The starting design was an 88-residue helical minibinder directed at a TonB family C-terminal domain-containing protein from Cytophagaceae. All structures and effects on binding reported here came from computation rather than experiment.

Target sequence: MVPQRRNGAFPNARLALSISTLLIGLLMACSQRSLPTQSSQTDYQAAIDEEVFTVVEVPPGFPGGNAGLSSYLRENLRYPEAAIKAKVQGKVFVSFLVTKEGTIRNVAILKGFGYGINEEAIRLIQAMPNWIPGRQSGHPVNVKYNLVVPFDY

Starting binder sequence: SAELLRVAREIRDALRRQGRLSKETIEQFILDLEAAIYEAQMEGEDAEVYDEALENLREAMDAGLSADELNKILQEALRDVIEYDEGQ

Here is the predicted structure of the unmutated complex.
């Protein structure tokens, strides 16, 4: 198994390519007592569990798929009054973590607008139900998901 | 940057696995590249090569090119930026 890169929890951090169980052991208590930085198998599994992907074999999904996501955005978006008055329309780039458990974390606006639009986009994402987690090599994984939220009136 | 290269490689690997991507999937990959470029630029990194490739992809998408044409442009763009970045 080639460890997948995990960048979301550690900016620029790259877990050393942990190759085989020879270098990263789980449940090897002995390694912590006598020798240097060789990881246990528990440490190897923890490192894999912390890895964050962007593009995976099975992407994370909103309940009900893209249709469910579209309906959620349409039904729950509250256009800010200030944005209406200023006649501001556009697309907000939002990034968030979908964990391997399906929870949403680390909501951020990558590209957006003033007039309350960014705050509403954050509220929309944070109010979502749990997502179906992404999968890589048959395992649920953490995925940094990017979404466009259109603000059209 | 290491994050930009990682995302580009993940997209290339997905394209190799799937063969031909739908327009919807290509749009998502463009968004993923856009996000990574934006973050690299906020960290002060030079992303000009990726930014140019992304602009060409968006122009092709807006021009309504076929999925086959978009797949070809995406494949070429990924090869070019990955080869450039790996050659640094």
């Amino acid at each position: 198994m080639v460890p997948q890169r995990r960048n979301g929890a550690f900016p620029n951090a790259r877990l050393a390519l942990s190759i085989s169980t020879l270098l990263i052991g789980l449940l090897m208590a002995c390694s912590q007592r006598s020798l240097p930085t060789q990881s246990s198998q528990t440490d190897y599994q923890a490192a894999i569990d912390e890895e964050v992907f962007t593009v995976v074999e099975v992407p994370p999904g909103f309940p009900g798929g893209n249709a469910g996501l579209s309906s959620y955005l349409r039904e729950n978006l509250r256009y800010p009054e200030a944005a209406i008055k200023a006649k501001v329309q556009g697309k907000v780039f939002v990034s968030f973590l979908v964990t391997k458990e399906g929870t949403i974390r680390n909501v951020a606006i990558l590209k957006g607008f003033g007039y309350g639009i960014n705050e509403e986009a954050i509220r929309l994402i944070q109010a979502m139900p749990n997502w179906i987690p992404g999968r890589q090599s048959g395992h649920p994984v953490n995925v940094k998901y990017n979404l466009v939220v259109p603000f059209d009136y | 940057s290491a994050e930009l290269l990682r995302v580009a490689r993940e997209i290339r690997d997905a394209l190799r696995r799937q063969g031909r991507l739908s327009k919807e999937t290509i749009e998502q990959f463009i968004l993923d590249l856009e996000a990574a470029i934006y973050e690299a630029q906020m960290e002060g990194e030079d992303a000009e090569v990726y930014d140019e490739a992304l602009e060409n992809l968006r122009e092709a998408m807006d021009a309504g090119l076929s999925a086959d044409e978009l797949n070809k442009i995406l494949q070429e763009a990924l090869r070019d930026v990955i080869e450039y970045d790996e050659g640094q």

Two binder helices formed the interface. Helix 1 followed a target loop, with R6 and E10 hydrogen bonding around target T54 and V55, and R17 resting against target E57. Helix 2 lay across the target's strands, where binder L31, E34, Y38 and E39 covered a patch including target F93, L110 and V148. Binder Q28 and D32 hydrogen bonded to target N146.

## Candidate 1: R9->D and A35->T

Binder R9, in helix 1, had no steady target contact, and A35, in helix 2, grazed target L110 and N146. The predicted verdict was a severely impaired binder that could not be placed reliably. Branched threonine may have crowded the strands, or aspartate may have destabilized helix 1.

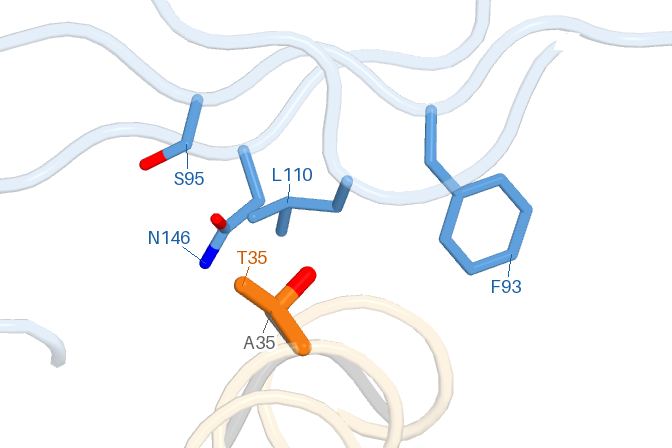
A35->T overlaid on the earlier pose near target F93, S95, L110 and N146, with the old side chain gray, the new one orange and target residues blue. Each close-up shows one of several predicted models, with close polar atoms joined by dashes; a bond that most other predictions lack is treated as absent in the text.

## Candidate 2: F29->Q

Binder F29, in helix 2, rested against target V55. Owing to F29->Q, the modelled complex strengthened, and this candidate became the running best. Q29 only brushed V55, while binder Y38 gained contact with target K111. The ring was apparently dispensable here, although the contacts did not clearly explain the gain.

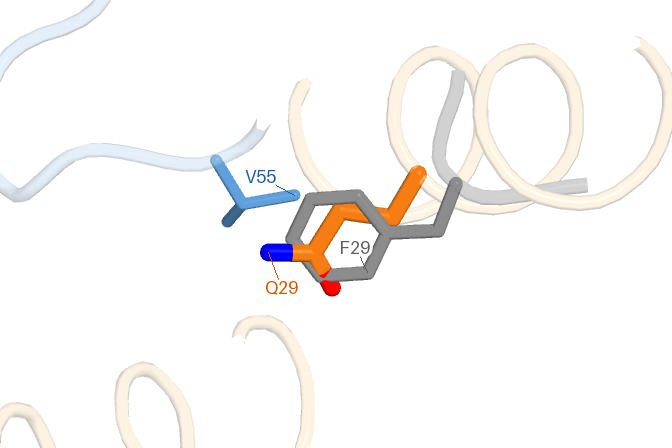
F29->Q beside target V55.

## Candidate 3: R17->Q and E24->D

In the running best, binder R17 formed a salt bridge with target E57, while E24 had no stable partner. The predicted effect of the pair on binding was a large reduction, with no dependable pose. Neutral glutamine cannot form that salt bridge, a plausible cause, but E24->D may also have contributed.

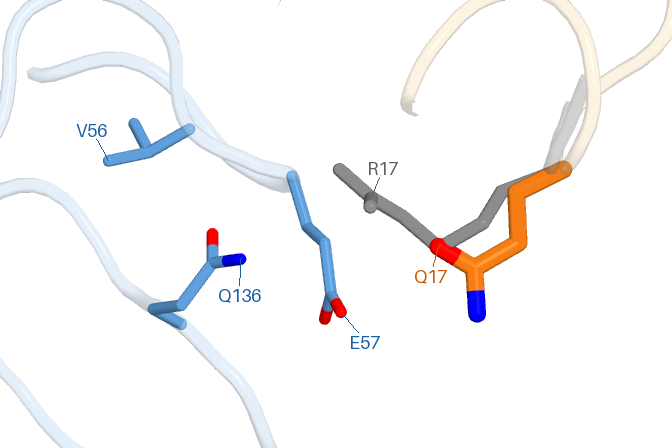
R17->Q overlaid on the earlier pose near target V56, E57 and Q136.

## Candidate 4: E10->L and D32->L

Binder E10 hydrogen bonded to the backbone of target T54 and V55, while D32 touched T54 and hydrogen bonded to target N146. Predicted binding deteriorated sharply versus the running best, and the placement became uncertain. Leucine side chains cannot hydrogen bond, so either change could have left polar target groups unsatisfied.

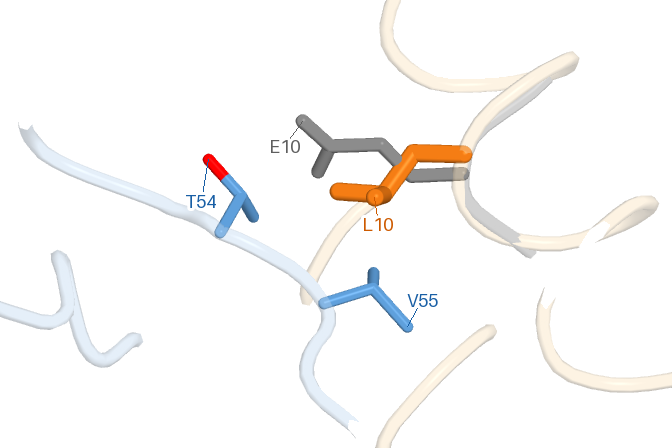
E10->L overlaid on the earlier pose near target T54 and V55.

## Candidate 5: D32->E

This change lengthened the binder acid that contacted target T54 and N146. The computed verdict was a much poorer binder without a reliable pose. Because the charge was retained, the result suggested that aspartate's shorter reach suited this site.

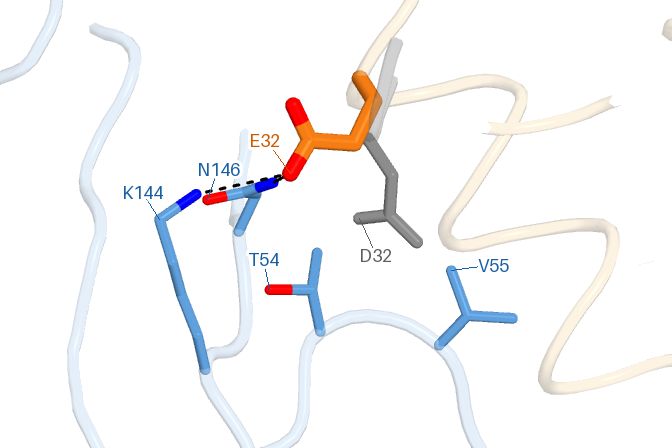
D32->E near target T54, V55, K144 and N146.

## Candidate 6: R6->Y

Binder R6, early in helix 1, hydrogen bonded to target T54. With tyrosine there, the predicted complex weakened greatly and had no well-defined arrangement. A rigid ring probably could not present a hydrogen-bond donor to the loop as flexible arginine did.

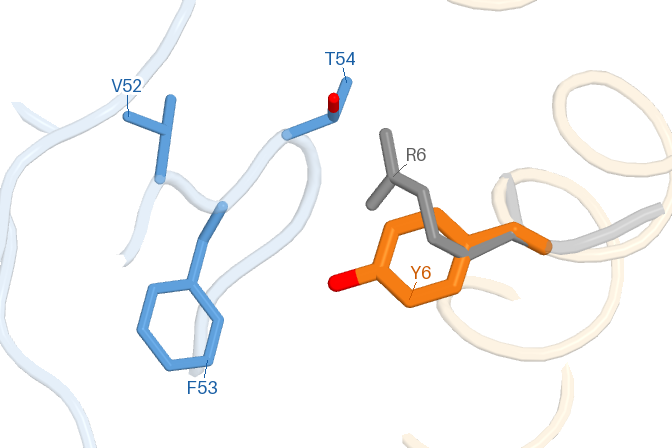
R6->Y overlaid on the earlier pose near target V52, F53 and T54.

## Candidate 7: Q18->D and E34->M

Binder Q18 lightly touched target E57, and E34 lay against target F93. Judged against the running best, the expected effect on binding was a steep reduction, and no trustworthy pose emerged. Aspartate may have been repelled by E57, though its effect could not be separated from that of methionine.

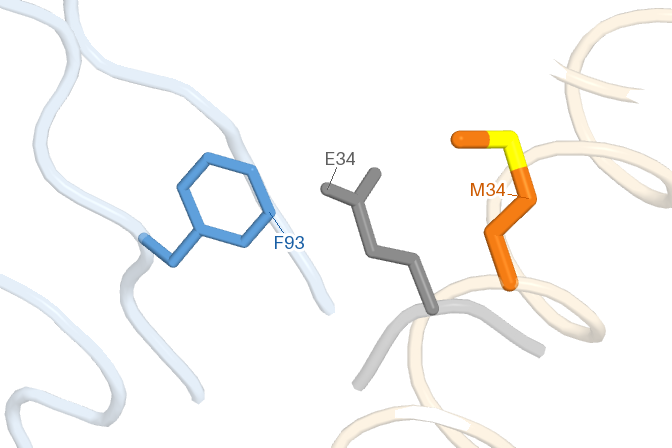
E34->M overlaid on the earlier pose beside target F93.

## Candidate 8: L31->R

Binder L31 sat against target F93, N146, L147 and V148. Modelled binding fell far below the running best, leaving the binder's position unresolved. The likely reason was the cost of burying a charge on a largely hydrophobic patch.

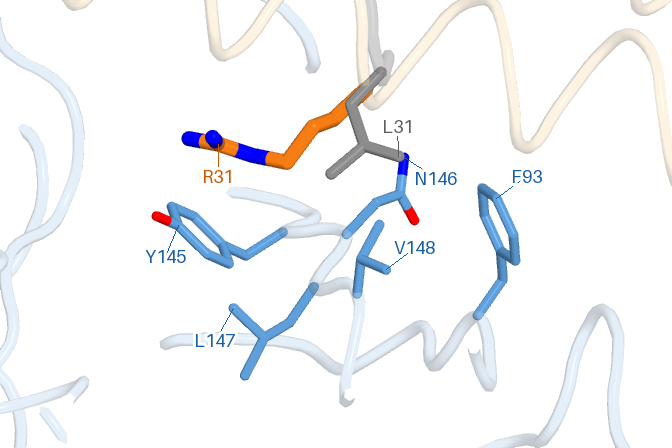
L31->R near target F93, Y145, N146, L147 and V148.

## Candidate 9: V7->S and I11->F

In helix 1, binder V7 contacted target T54 and I11 contacted target V55. The variant was predicted to be a badly impaired binder, with no credible placement. Serine offered less nonpolar surface and phenylalanine may have been too bulky, so either could have been responsible.

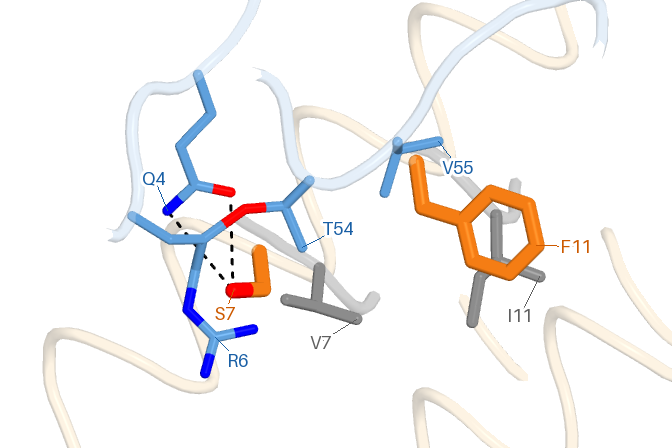
V7->S and I11->F with target Q4, R6, T54 and V55.

## Candidate 10: A14->L

Binder A14, in helix 1, only just reached target V55. With leucine in its place, the predicted complex strengthened, and the change was carried forward. L14 settled against target V55 and E57, although binder E34 lost contact with target F93. The longer side chain probably filled space beside the loop.

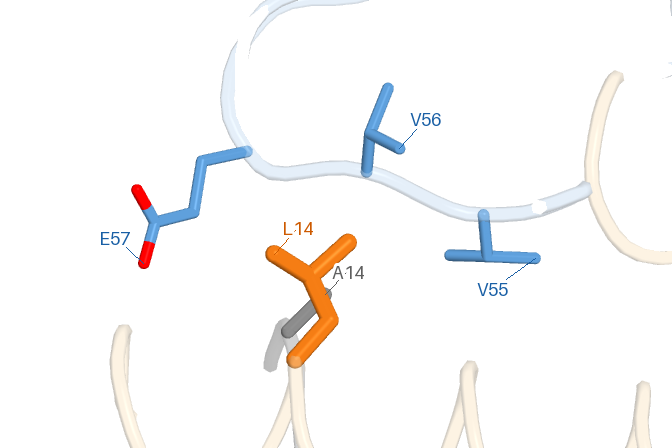
A14->L near target V55, V56 and E57.

## Candidate 11: L14->A and E45->Y

This candidate removed the binder leucine touching target V55 and E57 and replaced E45, a binder loop residue with no steady target contact. The computed effect on binding was a large reduction, with no reliable pose. Losing leucine presumably cost packing, but designs with A14 had docked before, which implicated E45->Y too, for reasons the contacts did not reveal.

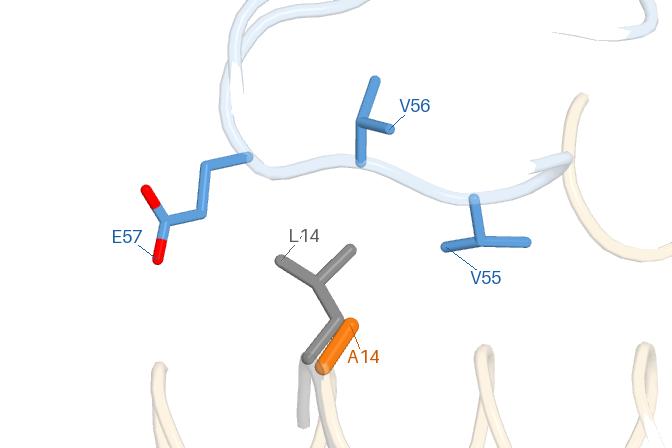
L14->A overlaid on the earlier pose near target V55, V56 and E57.

## Candidate 12: Q28->W and D32->E

Binder Q28 hydrogen bonded to the backbone of target N146, and D32 contacted target T54 and N146. Predicted binding deteriorated greatly versus the running best. W28 lay against target V56, P59, P60, V143 and Y145, and E32 retained the hydrogen bond to N146. However, the pose shifted: binder R6 and V7 lost target T54, and binder E3 lost a salt bridge with target K144. The new packing apparently did not offset these losses, though D32->E had also been unfavorable alone.

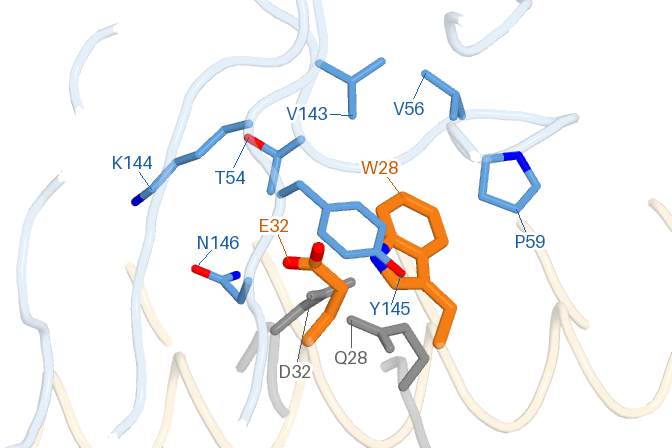
Q28->W and D32->E near target T54, V56, P59, V143, K144, Y145 and N146.

## Candidate 13: I11->A

Binder I11 leaned against target V55. The modelled verdict on alanine was an improved binder, which became the running best. A11 still touched V55, and the pose shifted. A smaller side chain may have let helix 1 sit more comfortably against the loop, consistent with the result for the pair containing I11->F.

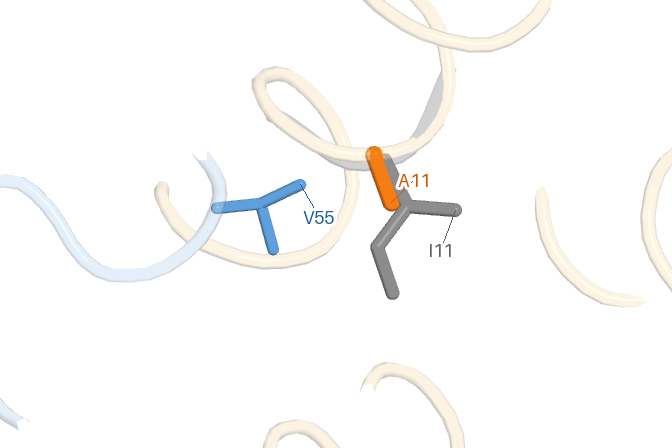
I11->A beside target V55.

## Candidate 14: Q28->E

Binder Q28 now touched target Y145 as well as hydrogen bonding to the backbone of target N146. Owing to Q28->E, the computed complex weakened drastically, and its geometry became uncertain. Glutamate matches glutamine in size but lacks its amide hydrogens, suggesting that the site needed a well-placed donor.

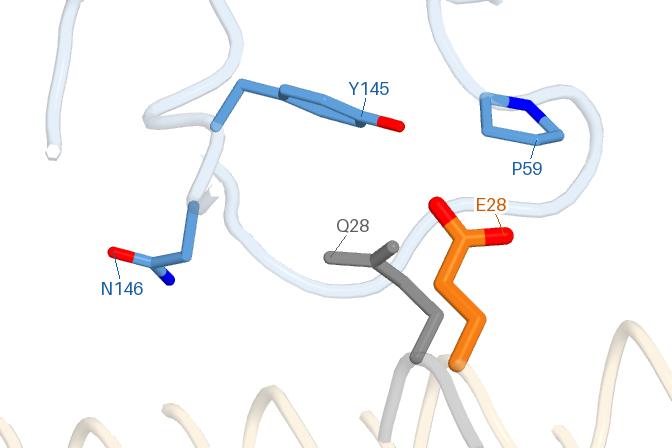
Q28->E overlaid on the earlier pose near target P59, Y145 and N146.

## Candidate 15: Q29->F and Y38->M

Binder Q29 contacted target V55, while Y38 lay against target L110 and K111 and hydrogen bonded to the L110 backbone. The predicted effect on binding was an improvement, and both changes were retained. The pose shifted, with F29 against V55 and M38 against target F93 and L110, while binder L31 lost contact with target N146. Flexible methionine may have fitted the hydrophobic patch better. Neither change could be credited alone, however, since the binder had changed since F29->Q was tested.

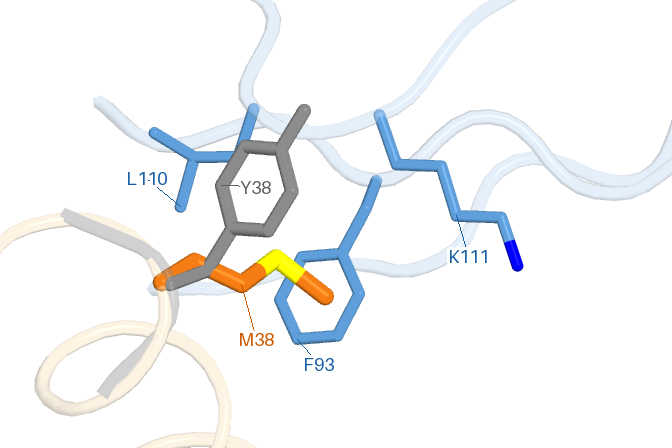
Y38->M near target F93, L110 and K111.

## Candidate 16: L14->F

Binder L14 nestled against target V55, V56 and E57. Expected binding dropped far below the running best. F14 touched the same residues and binder L31 gained target N146 and L147, but binder A11, Q28 and A35 lost target V55, Y145 and F93, respectively. The ring probably exceeded the available space and disturbed both helices.

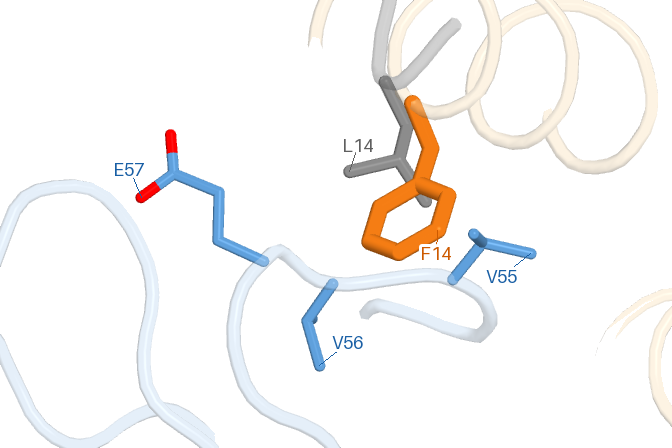
L14->F near target V55, V56 and E57.

## The final design

Candidate 15 was the best overall, with a confidently modelled interface and predicted binding far better than that of the starting design. It carried I11->A, A14->L and Y38->M, with position 29 back at phenylalanine.

Final binder sequence: SAELLRVAREARDLLRRQGRLSKETIEQFILDLEAAIMEAQMEGEDAEVYDEALENLREAMDAGLSADELNKILQEALRDVIEYDEGQ

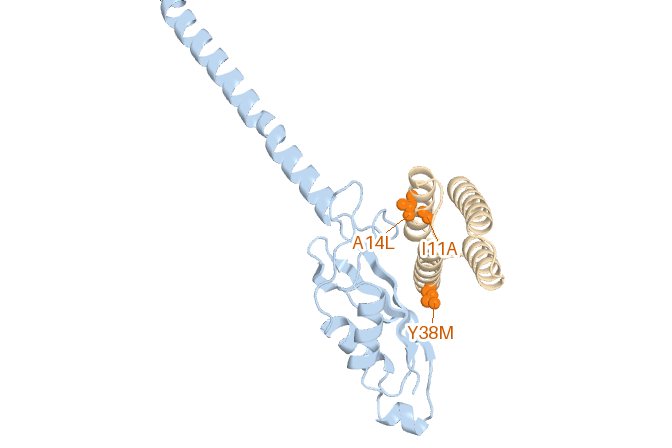
The whole final complex, with the target pale blue, the binder pale orange and side chains differing from the start as orange spheres.

## What the target wants

Along the target loop from V52 to E57, the predictions favored polar anchors around closely fitted nonpolar side chains. Binder R6 and E10 supplied hydrogen bonds, and R17 paired with target E57, although only R6 was tested alone. Position 11 favored small alanine, and position 14 favored leucine over both alanine and phenylalanine. Position 29 accommodated phenylalanine or glutamine.

On the strands, the predictions favored hydrophobic cover for target F93, L110 and V148, provided by binder L31, A35 and M38. Target N146 was best served by an amide at binder position 28 and a short acid at 32, while binder E3 and E39 formed salt bridges with target K144. The predictions argued against a charge at binder position 31, glutamate at 28 or 32, and aromatic rings at 6 or 14.